The starting design is a 66-residue, three-helix minibinder set against a polyketide cyclase from Maritalea.

Target sequence: MPTITVSEQFNCSPEIAFAVLKDFENTPEFIDGIINSTMLTEGPIDVGSRFRETRIMMGREADEEMEITELQAPSIIKLYAFSRGTEYHTTYEITRNENGAKVTLIFQPKPKTLMAKVMSALFSRMVGQVADLLQKDLRDAKLEAEKRQEQA

Starting binder: DIQKLMFKALYEIAKEALKEMKENGDDDEKNKRKLTRLIDAAYDAIHSDSEEASEHFFEVLDAAFN

The predicted pose of the binder on its target:
């Protein structure tokens, strides 16, 4: 599957956008489709922190374990997952502009086994549906960030 | 409907992958068995109007990665 890139304009400061996007334990409260998210590591969110996220995918519960590989306030968050023979690299880039923060999500799956390459070919036929899912996640995060901005 | 799209697409992709393995003389019997089981489960899920066939497909899919 090719790299997927989606963007949303957040009408909030980059610092608030960053805080919402790294708020991994609370994503079930504001991202439709995440039913649970639990930190697996103790202490403040930092590089090396891990969490488990549960989603409904195609009518079924799916668990994914994520690791934070880069955390550069307020501009960059990088996540890593390995599942079913595929490495998943996710990047959030946050760029300040006149309207607040442009948030770009870059999703880059890297299949490593034969079966992972079969699944990659499947998802390449469904790239629009995956992009729509990621765009909706970003839009949900935008609404939460804008809500926090108004309450600050 | 997304499941139906997935079953049909995976059926075609897995059949092509298995065909390519046979044409190239690939003797990885473990992967050939995984693809064969996946093809069969996808076929049943496409042509059966039952959640049982769909659930079986996902069990076969999960097993293919173990």
């Amino acid at each position: 599957m090719p790299t997927i890139t989606v963007s949303e304009q957040f009408n909030c400061s980059p610092e608030i956008a960053f805080a919402v996007l790294k708020d991994f334990e609370n994503t079930p409260e504001f991202i439709d489709g995440i039913i649970n998210s639990t930190m697996l590591t103790e202490g403040p969110i930092d590089v090396g922190s891990r969490f488990r996220e549960t989603r409904i995918m195609m009518g079924r519960e799916a668990d994914e374990e994520m690791e934070i590989t880069e955390l550069q306030a307020p501009s960059i968050i990088k996540l890593y997952a390995f599942s079913r023979g595929t490495e998943y690299h996710t990047t959030y880039e946050i760029t300040r502009n006149e309207n607040g923060a442009k948030v770009t999500l870059i999703f880059q799956p890297k299949p490593k086994t034969l079966m992972a390459k079969v699944m990659s070919a499947l998802f390449s036929r469904m790239v629009g549906q995956v992009a729509d899912l990621l765009q909706k996640d970003l839009r949900d995060a935008k609404l939460e960030a804008e809500k926090r901005q108004e309450q600050a | 409907d997304i499941q139906k799209l997935m079953f049909k697409a995976l059926y075609e992709i897995a059949k092509e992958a298995l065909k390519e393995m046979k044409e190239n003389g690939d003797d990885d019997e473990k992967n050939k068995r995984k693809l064969t089981r996946l093809i069969d489960a996808a076929y049943d899920a496409i042509h059966s109007d039952s959640e049982e066939a769909s659930e079986h497909f996902f069990e076969v899919l999960d097993a293919a990665f173990n």

Binder helix 1 lies along the target's helical stretch from V118 to Q129 and reaches its loop residue M58. Helix 2 covers target L114 and M115, while helix 3 meets target M115 and M119 and forms salt bridges with target R60 and R84.

All structures and binding changes here are computed, not measured. Each design is built from and compared with the reference, the best design so far.

## Aromatics in helix 3

Binder L61 grazes target M119, and binder F65 rests against target R84, M115 and M119. Does L61→F/F65→Y compromise predicted binding?

Yes, and no reliable pose emerges. The extra bulk may fit poorly, though neither mutation can be singled out.

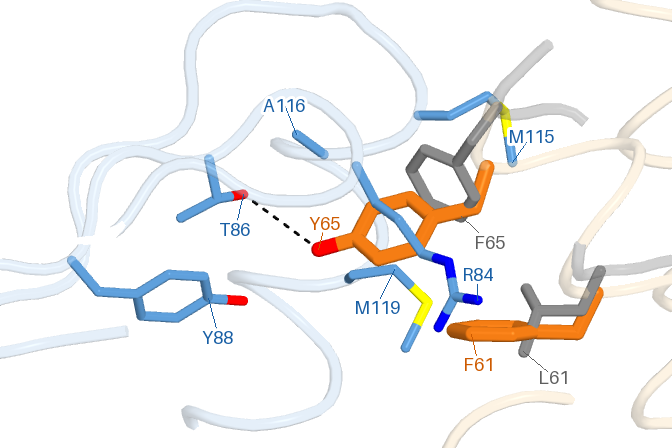
L61→F/F65→Y, with old side chains gray, new ones orange, and target residues including R84, M115 and M119 blue. Each close-up shows one of several predicted models, with close polar atoms joined by dashes; the text goes by what most predictions agree on, which may be fewer bonds.

## Two charged positions

Binder E12 forms a salt bridge with target R125, and binder K34 leans on target M115. With E12→K/K34→Y, does the modelled binder hold on any differently?

Yes, it is predicted to lose hold, and its placement becomes uncertain. Repulsion between the new lysine and target R125 may contribute.

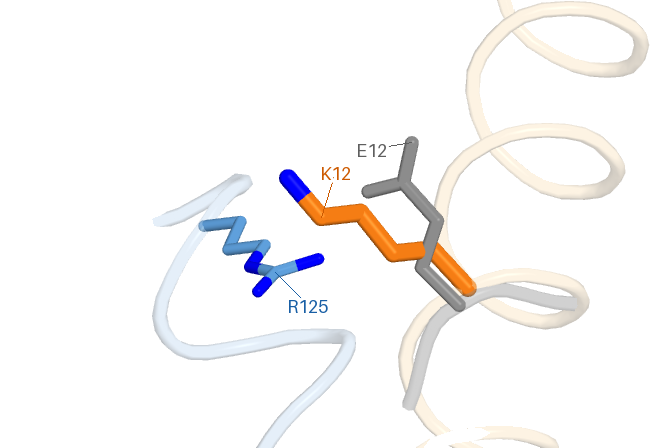
E12→K beside target R125.

## An isomer and a glycine

Binder I2 touches target M58, M126 and Q129, while binder F58 lies against target R60. Is I2→L/F58→G a weaker or stronger predicted partner?

Weaker, the model suggests, with no dependable pose. Glycine removes the aromatic ring and tends to loosen helices, making it the likelier cause.

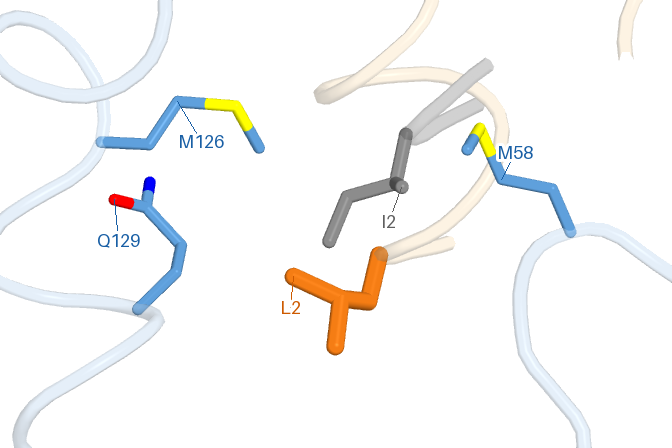
I2→L near target M58, M126 and Q129.

## Branching in helix 1

Binder L5 skims target M126 and Q129, and binder L10 sits against target M119 and L122. Should we expect L5→I/L10→I to bind less or more avidly than the reference?

Less avidly, by prediction, and the pose is unsettled. Isoleucine branches nearer the backbone, which may suit this helix less well.

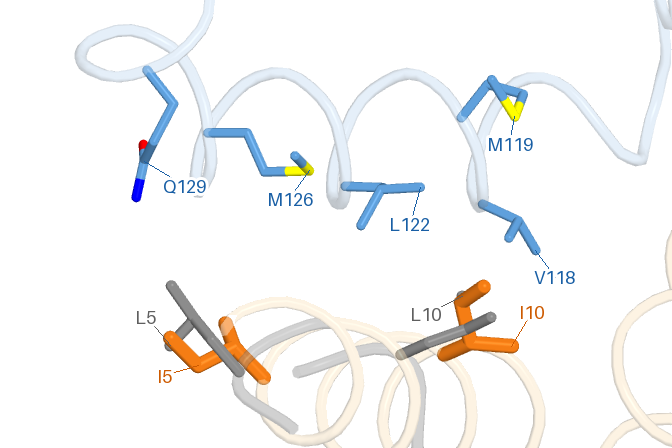
L5→I/L10→I near target M119, L122, M126 and Q129.

## Around target M115

Binder K34 and F65 both touch target M115, and the ring also meets target R84 and M119. Would K34→I/F65→E hurt the computed grip?

Yes, predicted binding weakens, leaving no trustworthy placement. Glutamate could pair with target R84, but a charge beside the methionines plausibly costs more than it earns.

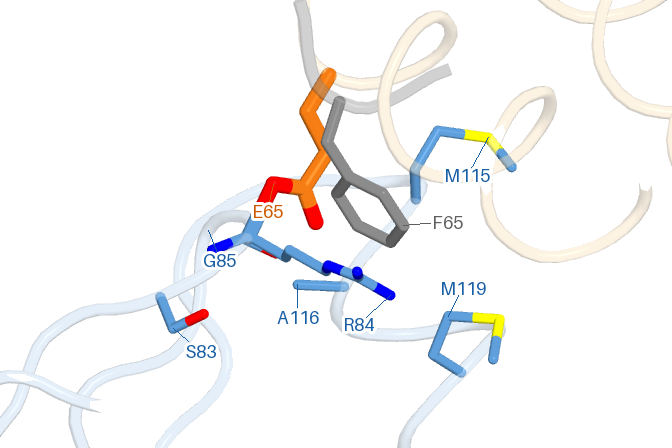
F65→E near target R84, M115 and M119.

## Two alanines

Binder A9 only brushes target L122 and R125, as binder A17 does target V118. Does A9→E/A17→I reduce predicted affinity?

No, computed affinity seems steady, and the reference stays. Binder E9 and E16 form salt bridges with target R125, and binder I17 takes over from I13 against target V118. Exposed salt bridges and a traded contact may add little.

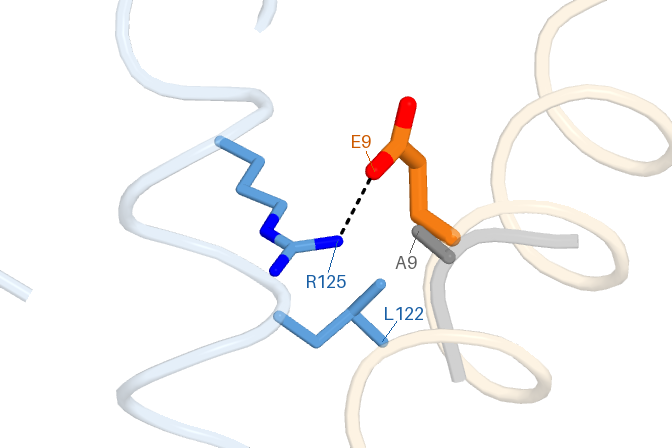
A9→E beside target L122 and R125.

## A ring in helix 2

Binder K34 lies against target M115. Does K34→F alone compromise modelled binding?

Yes, predicted binding suffers, and the binder cannot be placed with confidence. Since the tyrosine and isoleucine designs also fall behind, this position may prefer a flexible chain with a charged tip.

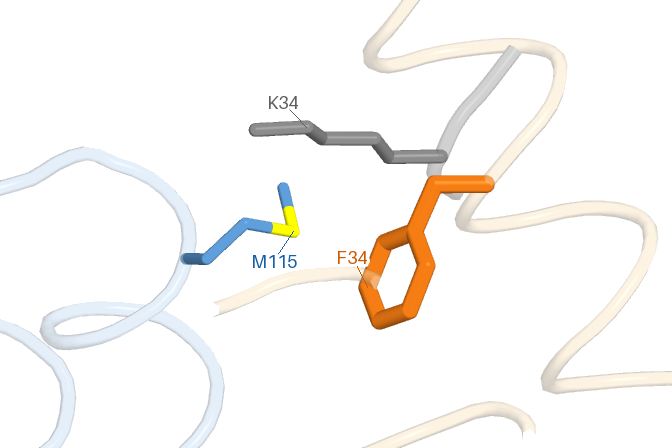
K34→F beside target M115.

## Leucine at position 9

Binder A9 scarcely reaches target L122 and R125. If we swap in A9→L, does the predicted hold change?

Yes, the modelled binder holds on better, and this becomes the reference. Binder L9 nestles against target L122, R125 and M126, probably filling hydrophobic space that alanine leaves open and glutamate suits poorly.

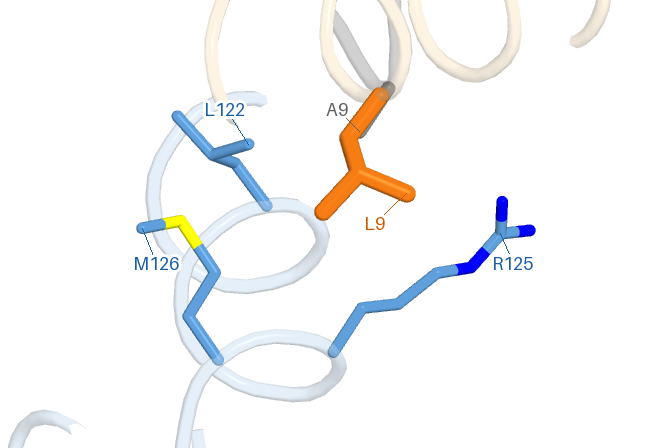
A9→L among target L122, R125 and M126.

## A large ring and a shorter acid

Binder I2 meets target M58, M126 and Q129, and binder E55 pairs with target R60. Does I2→W/E55→D make a weaker or stronger predicted partner?

Apparently neither, so the reference stands. Binder D55 keeps the salt bridge, while W2 rests only on target Q129. The contacts do not explain why that narrower reach brings no net cost.

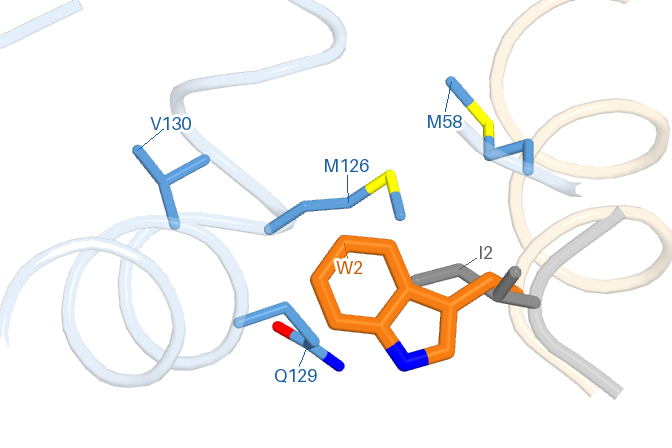
I2→W near target M58, M126, Q129 and V130.

## Facing the target loop

Binder Q3 hydrogen-bonds to the backbone of target M58, and binder M6 touches target M58 and L122. Is Q3→R/M6→F predicted to bind less or more avidly?

Far more avidly in the model, and both mutations join L9 in the reference. Binder R3 lies along target M58, while F6 reaches target M58, M119, L122 and F123. The ring probably fills a hydrophobic pocket, though arginine may share the credit.

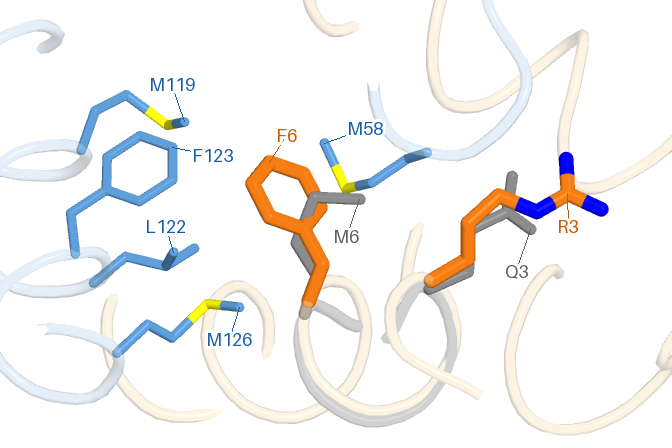
Q3→R/M6→F near target M58, M119, L122 and F123.

## Tryptophan at position 6

Binder F6 now sits among target M58, M119, L122 and F123. Would F6→W hurt the modelled grip?

Yes, predicted binding weakens greatly. Binder W6 trades target F123 for M126, and binder R3 and L5 lose their packing, although I13 gains target V118 and R125. The larger ring seems to overfill the pocket and shift helix 1.

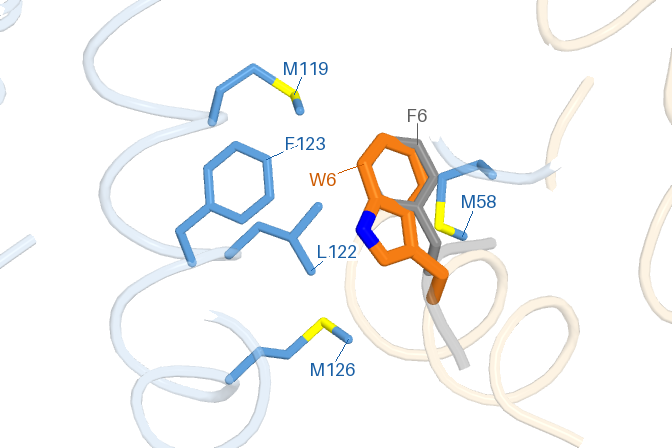
F6→W among target M58, M119, L122, F123 and M126.

## Longer side chains

Binder I13 contacts target A121 and L122, and binder N31 contacts target L114. Does I13→M/N31→Q reduce computed affinity?

Yes, predicted affinity drops sharply. Both positions keep their partners, while binder L38 gains target M115 and binder R3 loses target M58. These modest shifts leave so large a fall unexplained.

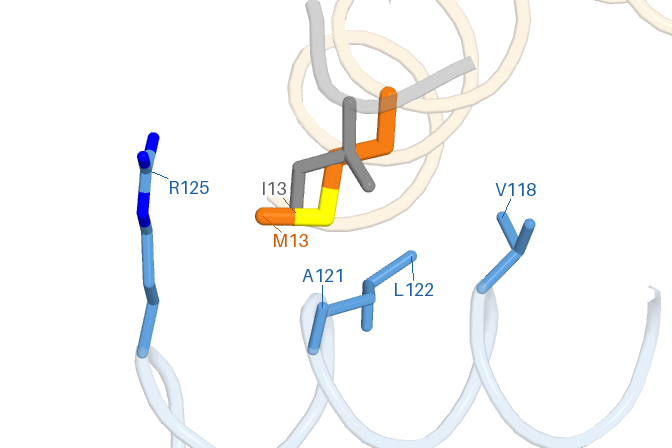
I13→M near target V118, A121, L122 and R125.

## Added positive charge

In this reference, binder E12 only grazes target R125, and binder A64 just brushes target M115. Does E12→K/A64→R compromise predicted binding?

Yes, severely, and no convincing pose remains. Lysine may repel target R125, or the new arginine may crowd target M115.

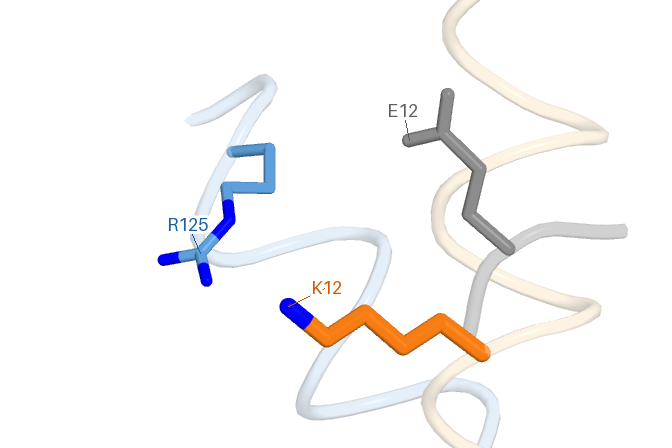
E12→K beside target R125.

## Positions 2 and 57

Binder I2 now rests on target M58 and M126, while binder F57, in helix 3, has no lasting target contact. With I2→W/F57→V, does the computed hold differ?

Yes, the binder is predicted to hold on better, and both mutations carry forward. Binder W2 spreads over target M57, M58, M126, Q129 and L133. Binder V57 stays off the interface, but L61 gains target M119 and F65 gains target A116. Since the earlier W2 design brings no gain, valine or the intervening R3 and F6 may matter here.

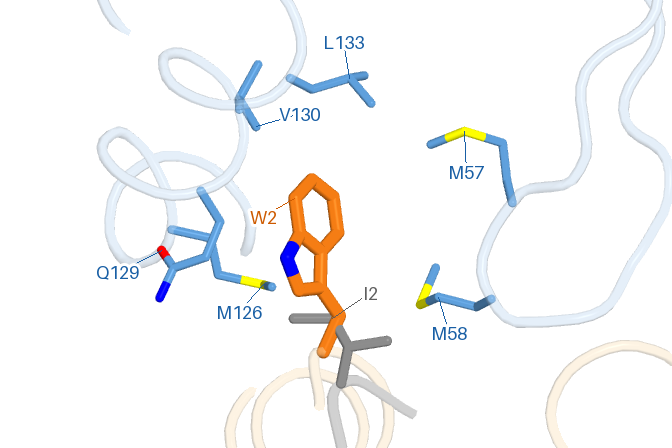
I2→W near target M57, M58, M126, Q129 and L133.

## Leucine near both ends

Binder W2 covers that broad patch, and binder F65 touches target R84, M115, A116 and M119. Is W2→L/F65→L a weaker or stronger modelled partner?

Stronger, the prediction suggests, and it becomes the reference. Binder L2 keeps target M58, M126 and Q129, and binder L65 keeps target R84, M115 and M119. The reduced contacts do not explain the gain, though one or both leucines may fit with less strain.

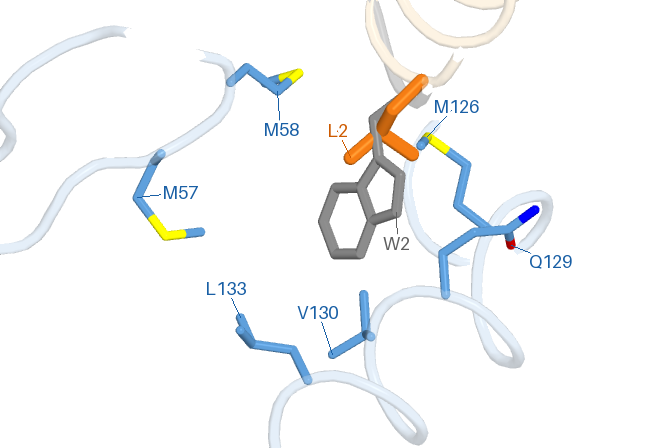
W2→L near target M57, M58, M126, Q129 and L133.

## Lysines in helix 1

Binder F6 lies among target M58, M119, L122 and F123, while binder E12 skims target R125. Should F6→K/E12→K bind less or more avidly in the model?

Far less avidly, with no reliable predicted pose. Burying a charge in that hydrophobic pocket is probably costly, and K12 may add repulsion.

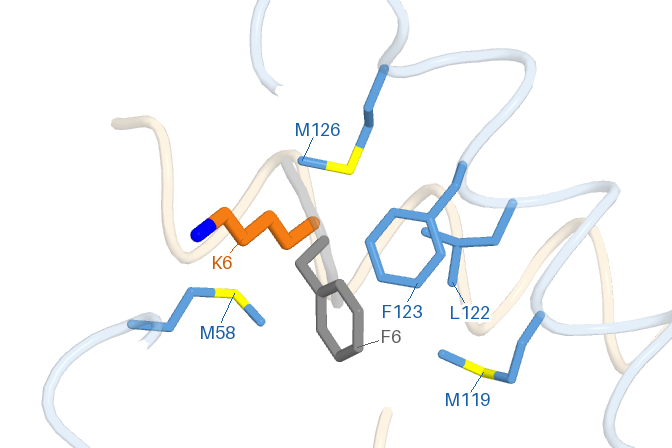
F6→K laid onto the earlier design's pose, near target M58, M119, L122 and F123.

## What this target wants

The best design comes from the W2→L/F65→L step and differs from the start by I2→L/Q3→R/M6→F/A9→L/F57→V/F65→L. It is predicted to bind far better than the starting design, through a confidently modelled interface.

Final binder: DLRKLFFKLLYEIAKEALKEMKENGDDDEKNKRKLTRLIDAAYDAIHSDSEEASEHVFEVLDAALN

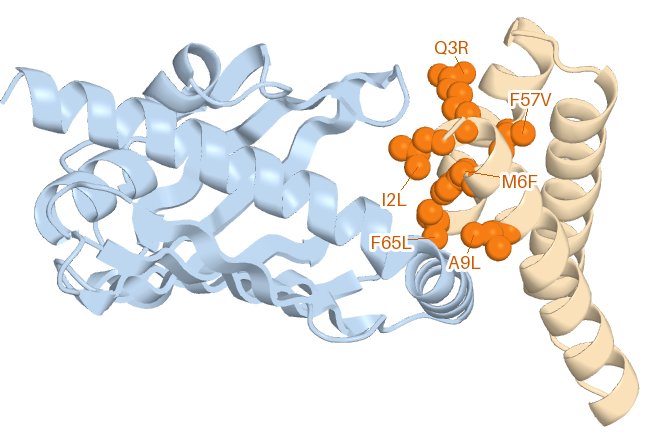
The final complex, with the target pale blue, the binder pale orange and side chains that differ from the start as orange spheres.

The predictions favor a closely fitted hydrophobic face on binder helix 1. Phenylalanine at position 6 occupies the pocket of target M58, M119, L122 and F123, and leucine at 9 covers target L122, R125 and M126. Binder L2, L5, L10 and I13 extend this face, while R3 packs against target M58 and hydrogen-bonds to its backbone.

Elsewhere, the favored design keeps binder M21 and N31 on target L114, and binder K34 and L35 on target M115. In helix 3, aromatic F58 meets target M58 and R60, leucines at 61 and 65 cover target M119, and acids at 55 and 62 pair with the target's R60 and R84 patch.

The predictions argue most directly against tryptophan at binder position 6 and phenylalanine at 34. On the less certain evidence of paired mutations, they also discourage charge at 6, 64 or 65, lysine at 12, glycine at 58, isoleucines at 5 and 10, longer chains at 13 and 31, and added bulk at 61 and 65.